Interviewer: The binder covers a patch of strands and adjoining loops on a DUF1684 domain-containing protein from Novosphingobium, possibly a single domain of it. These are the sequences.

Target: MKRAARATLALLALVSSPMLLAQDRAPARGERVALALATAQNAQGKKDRRELASALAVIDRSGAHPLAEWNGTDPVPQWRALVPDTAPPMRGSPLGPGYRSGQIMGGRSESFEQVFLSGQKASIALSTPGNAPISLHVLDPERKPVCVIRNTKRTCHWVPIFTQRYTIEVHNSGDGVADYFLVID

Starting minibinder: QSSSSSLSEEEKEELIRRILDRLRELWYYYFGQDGDGEGDEEEFEEYMKNAREQLERYLRRQQ

The predicted pose of the binder on its target:
Amino acid sequence: MKRAARATLALLALVSSPMLLAQDRAPARGERVALALATAQNAQGKKDRRELASALAVIDRSGAHPLAEWNGTDPVPQWRALVPDTAPPMRGSPLGPGYRSGQIMGGRSESFEQVFLSGQKASIALSTPGNAPISLHVLDPERKPVCVIRNTKRTCHWVPIFTQRYTIEVHNSGDGVADYFLVID
Amino acid sequence: QSSSSSLSEEEKEELIRRILDRLRELWYYYFGQDGDGEGDEEEFEEYMKNAREQLERYLRRQQ
């Protein structure tokens, strides 16, 4: 285990620079996919094919795929049809991030269930093509929150203690209809 | 005696401590400098608090 190395690294981070602690890190894979999905939808709306192709390249490089239990319409194949000269790889990766999208009226919520595995990394990224105030809670079977996304924070992380079916609730606190993308990695 | 019989309060606390130590190592591995670097100190502290509470509830149900 890297217990001694972790303690050393944590001490160095605390001593090194408070200004560096304010810097954003490079976005993780799931966050990059969430941003690319929102970018692709905006690009499609603007008929900006170059931006759409660039966003699709990010999604394809990540090996992203629709979540297995999501029964909505996957927009990615439809977007690819708009930029056929950038033909993507033929497959996603089972080890790649999983995504879904949704549309929520103002003041409303929607939810779905997702299994997360004991001891495995769990990361969720949330994006919107607009500025709607969308928030997200991951709830364990006792309805205790284990992960929350709100305000300017667009990701959350945890390590599940138990393999369980969790409830993911997405809420639109705005007054209009909003689209969102959610990526699990 | 049965391996599923009740644990003493000392045994429960030691088990919780060991699991929390392991979860801290996993958190750092996944979200610290050696991982993808996404986690921050506030999120880590909230995670560890929630993890301890979850373990305490689980062990109470085993009695």

What does that surface offer?

Designer: The target's H157, W158, V159, I161 and F162 form a largely nonpolar stretch, bordered by charged K121, K153, D140 and E142. The binder lays two helices and their connecting loop across it. All structures and outcomes here are a model's predictions, plausible but untested by experiment.

Interviewer: Take the binder substitution L55E. How does it fare?

Designer: It comes out far behind the starting design in the prediction. The leucine, in helix 2, rests against the target's I161, whereas glutamate only grazes I161 and F162. A charged group is probably a poor fit beside these nonpolar side chains.

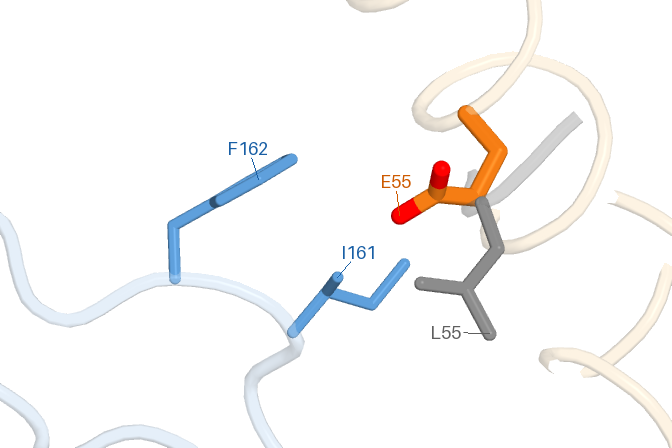
L55E beside target I161 and F162, with the old side chain gray, the new one orange and target residues blue. Each close-up shows one of several predicted models, with close polar atoms joined by dashes; a bond that most other predictions lack is treated as absent in the text.

Interviewer: What about D21E+Y28L+Y30F, in helix 1?

Designer: That candidate comes out level in the prediction, so the starting design remains the running best. Positions 21 and 28 have no lasting hold on the target before or after. F30 lacks the tyrosine's hydrogen bond to the backbone of target G119 but still lies against Q120, K121 and V159, which hints that the ring matters more than the hydroxyl.

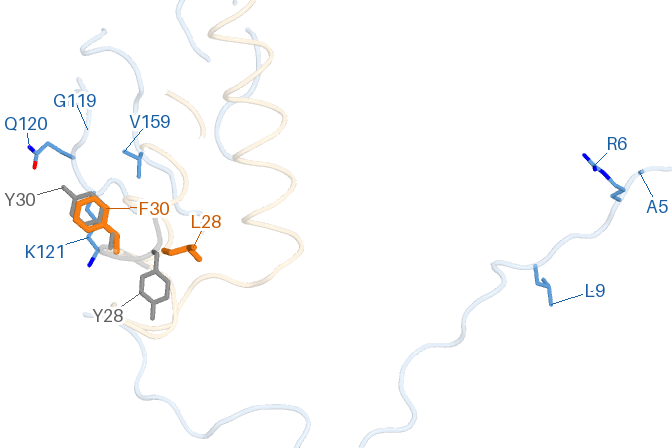
Y30F and Y28L, with target residues including G119, Q120, K121 and V159.

Interviewer: And Y47N, in helix 2?

Designer: It is predicted to strengthen binding and becomes the running best. Asparagine gives up the tyrosine's nonpolar contact with target V159, but still touches W158 and hydrogen bonds to the V159 backbone. Meanwhile, the binder's L23 reaches V159, E43 reaches C156 and A51 reaches I161. The shorter side chain may let the helices settle more snugly.

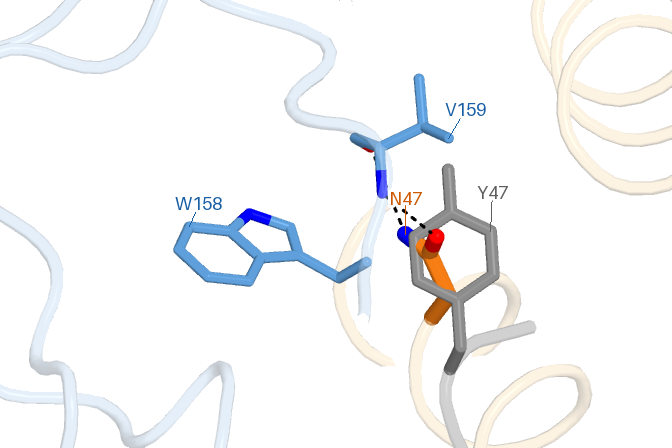
Y47N with target W158 and V159.

Interviewer: With N47 in place, what does E43K+L55V+R61V do?

Designer: It falls far behind the running best in the prediction. In helix 2, E43 forms a salt bridge with target K153 and hydrogen bonds to both the backbone and side chain of H157. Lysine loses these and sets a positive charge near K153. V55 keeps F162 but loses I161, and V61 gives up the arginine's salt bridge to E142. The charge reversal is a natural suspect, though all three could contribute.

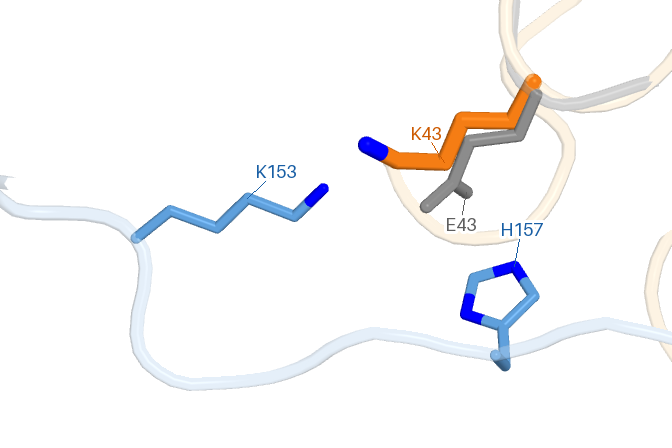
E43K with target K153 and H157, the old binder overlaid on the new pose.

Interviewer: How about L23M+F31V+R57Y?

Designer: This candidate is predicted to weaken binding greatly. In helix 1, M23 touches target V159 and I161 just as leucine does, but V31 loses the phenylalanine's contacts with K121, H157 and W158, presumably because it is too short. In helix 2, Y57 trades salt bridges with D140 and E142 for a hydrogen bond to E142. Either loss could explain the result.

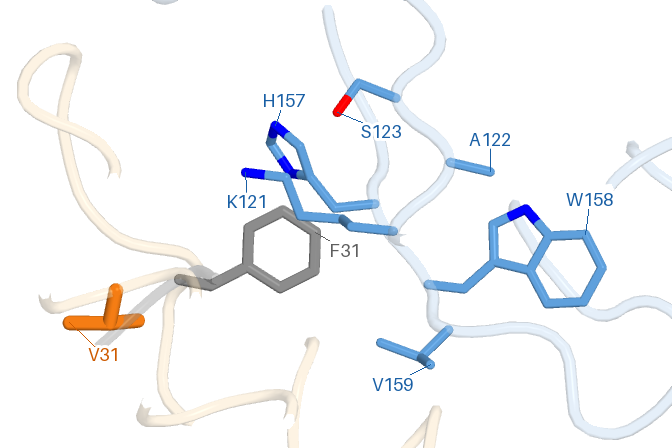
F31V among target K121, A122, S123 and H157 through V159.

Interviewer: What happens with D36E, in the binder's loop?

Designer: Predicted binding is essentially unchanged, and the substitution is not kept. Either acid forms a salt bridge with target K121. The longer glutamate also approaches the like charge of target D185, so its extra reach seems to offer little.

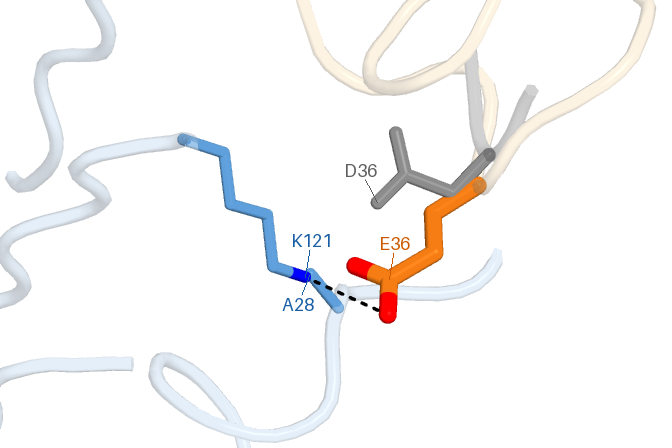
D36E with target A28 and K121.

Interviewer: And next door, G37E?

Designer: It comes out about even with the running best in the prediction and is not adopted here. Glycine only brushes target R25, while glutamate touches A28, forms a salt bridge with K121 and hydrogen bonds to S123. However, the binder's E38 loses contact with A28 and H157, so the loop may simply be exchanging one foothold for another.

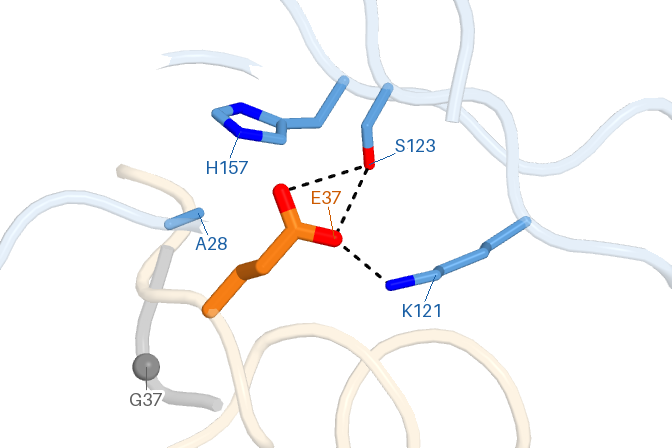
G37E with target A28, K121, S123 and H157.

Interviewer: What comes of I19A+L23N+G37E?

Designer: It comes out ahead in the prediction, and all three substitutions join N47 in the running best. In helix 1, N23 keeps the leucine's contacts with target V159 and I161 and adds a hydrogen bond to the V159 backbone. A19 just grazes I161, which the isoleucine does not steadily touch. E37 engages A28, K121 and S123 again, along with H157. The binder's W27 and F31 also reach V159, and its Q33 backbone bonds to target R25.

Interviewer: Can you tell which substitution is responsible?

Designer: No. G37E alone makes no clear predicted difference, which points to the helix 1 pair or to the combination. The new bond from N23 is a plausible contributor, since an amide suits exposed backbone, but it is not isolated.

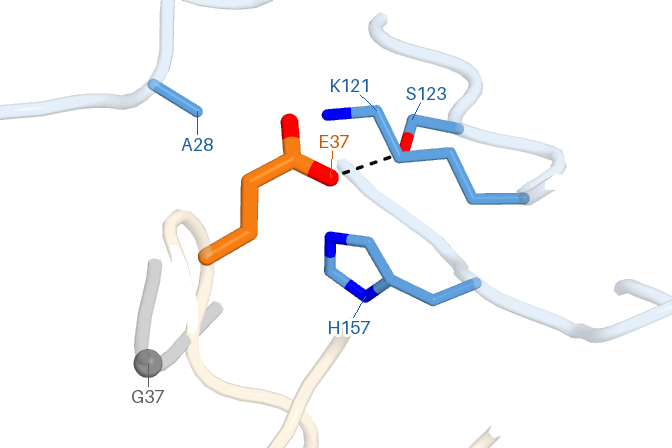
G37E in the combined candidate, with target A28, K121, S123 and H157.

Interviewer: From there, how does A19K+F31L+Y58F do?

Designer: The prediction puts it far behind. K19 skims target I161 as alanine does, and F58 in helix 2 keeps the tyrosine's contact with F162. L31 retains K121 and H157 but loses W158 and V159, and the binder's loop lets go of R25 and A28. Losing the ring at 31 is a likely cause, though the other substitutions cannot be excluded.

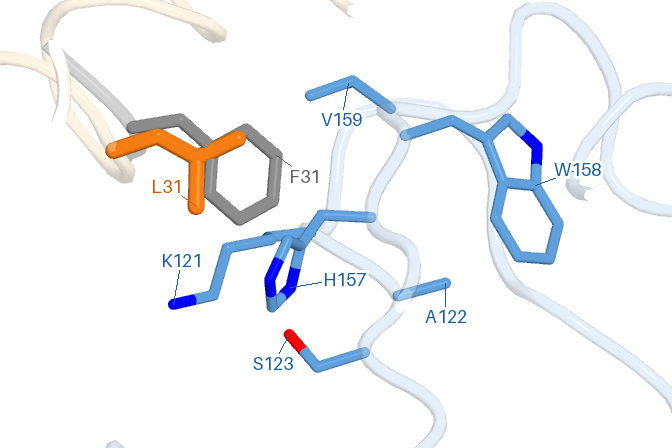
F31L among target K121, A122, S123 and H157 through V159.

Interviewer: What about D21A on its own?

Designer: It leaves predicted binding about where it is and is not retained. Neither side chain at this helix 1 position engages the target. The binder's Q33 and G35 lose their backbone bonds to target R25, and N50 its bond to P145, suggesting that these contribute little.

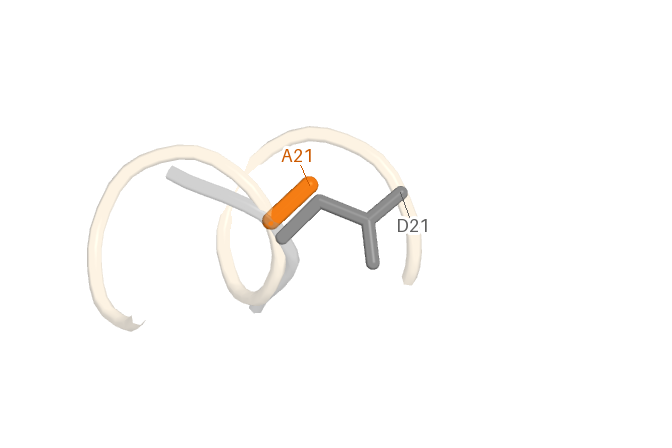
D21A, with no target residue near enough to be drawn.

Interviewer: And Q54M, in helix 2?

Designer: The prediction shows a tie, so glutamine stays. It hydrogen bonds to target D140 and rests against I161 and F162. Methionine touches all of them without the hydrogen bond. Where polar and nonpolar surfaces meet, either kind of long side chain seems to serve.

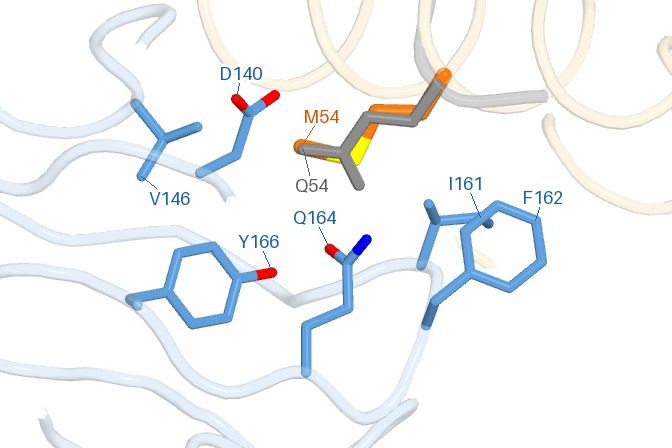
Q54M with target residues including D140, I161 and F162.

Interviewer: How does Y30F fare by itself?

Designer: It comes out level in the prediction, and the running best keeps its tyrosine. The bond to the backbone of target G119 disappears, while the ring stays against Q120 and K121. The hydroxyl again looks dispensable, although a new salt bridge from the binder's E38 to target R25 could offset its loss.

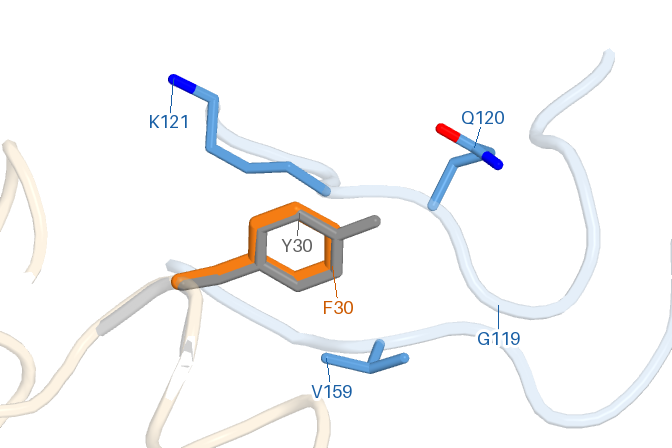
Y30F with target G119, Q120, K121 and V159, the old binder overlaid on the new pose.

Interviewer: What does A19F+N23Q+L26H do in helix 1?

Designer: It is predicted to weaken binding sharply. F19 finds no stable partner. Q23 preserves the bond to the backbone of target V159 but loses the asparagine's close fit against V159 and I161. H26 keeps V159 but not the leucine's contact with G119, and the binder's W27 loses W158 and V159. Together, these bulkier side chains may unseat the helix.

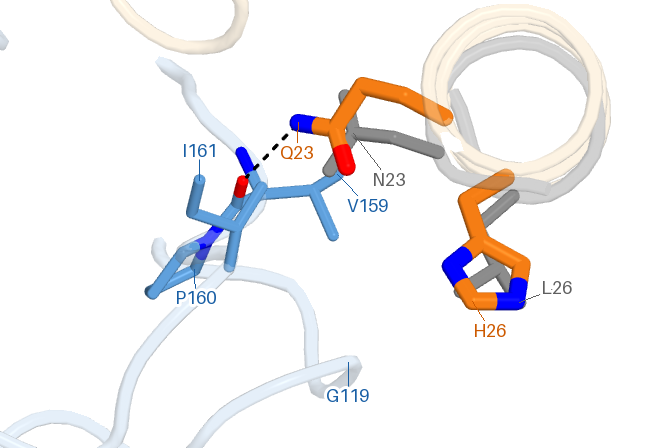
N23Q and L26H with target G119, V159, P160 and I161.

Interviewer: And A19Y+F31W+N47M?

Designer: That candidate lands far behind in the prediction. Y19, like alanine, only skims target I161. W31 loses all the phenylalanine's steady contacts, perhaps because it is too large for the space. M47 touches W158 and V159 but cannot make the asparagine's hydrogen bond to the V159 backbone. The share of each substitution is unclear.

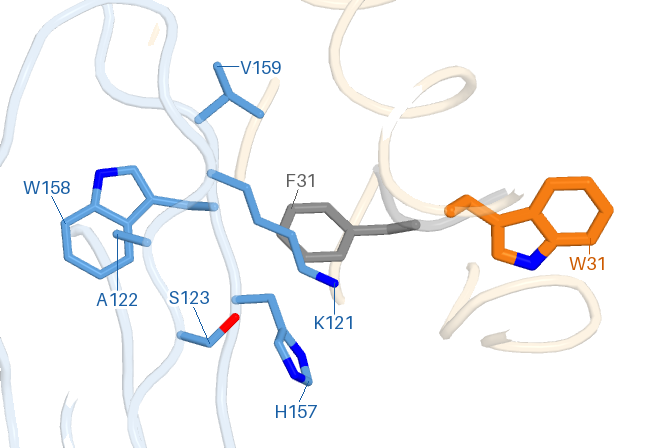
F31W among target K121, A122, S123 and H157 through V159.

Interviewer: What about Y30E?

Designer: It is predicted to weaken binding by a large margin. Glutamate touches target K121 without forming a salt bridge, and loses the contact with Q120 and the bond to G119. The binder's L26 also slips off V159. Since phenylalanine is tolerated without that bond, the likelier cause is swapping a broad ring for a charged group.

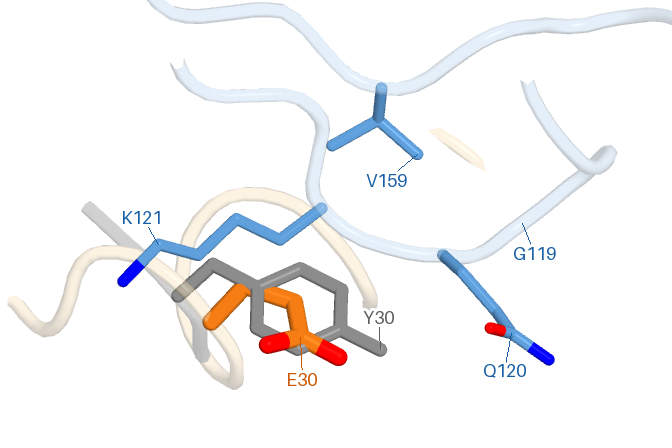
Y30E with target G119, Q120, K121 and V159.

Interviewer: Which design is best overall?

Designer: The one carrying I19A+L23N+G37E+Y47N. It comes out ahead of the start in the prediction, with a confidently modelled interface.

Its sequence is: QSSSSSLSEEEKEELIRRALDRNRELWYYYFGQDGDEEGDEEEFEENMKNAREQLERYLRRQQ

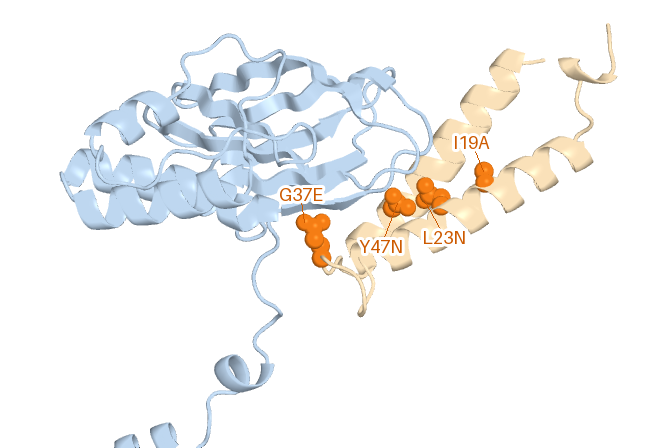
The final complex, with the target pale blue, the binder pale orange and side chains that differ from the start as orange spheres.

Interviewer: So what does this target want from a binder?

Designer: The predictions favor a close fit along the target's H157 to F162, with compact amides bonding to the V159 backbone. Asparagine at binder position 47 has direct support, while asparagine at 23 is supported only in combination. Around them, they favor L26 and W27 against this stretch, tyrosine or phenylalanine at 30 against Q120 and K121, and leucine at 55 beside I161 and F162. Phenylalanine looks the right size at 31, although its replacements all come with other substitutions.

At the edges, the predictions favor keeping complementary charges, with binder E43 facing target K153 and R57 facing D140 and E142, again on evidence from combinations. Positions 21, 36, 37 and 54 tolerate the alternatives seen here. The clearest thing to avoid is glutamate at 30 or 55, and the combined candidates also caution against a positive charge at 43, resizing 31, or adding bulk at 19, 23 and 26 together.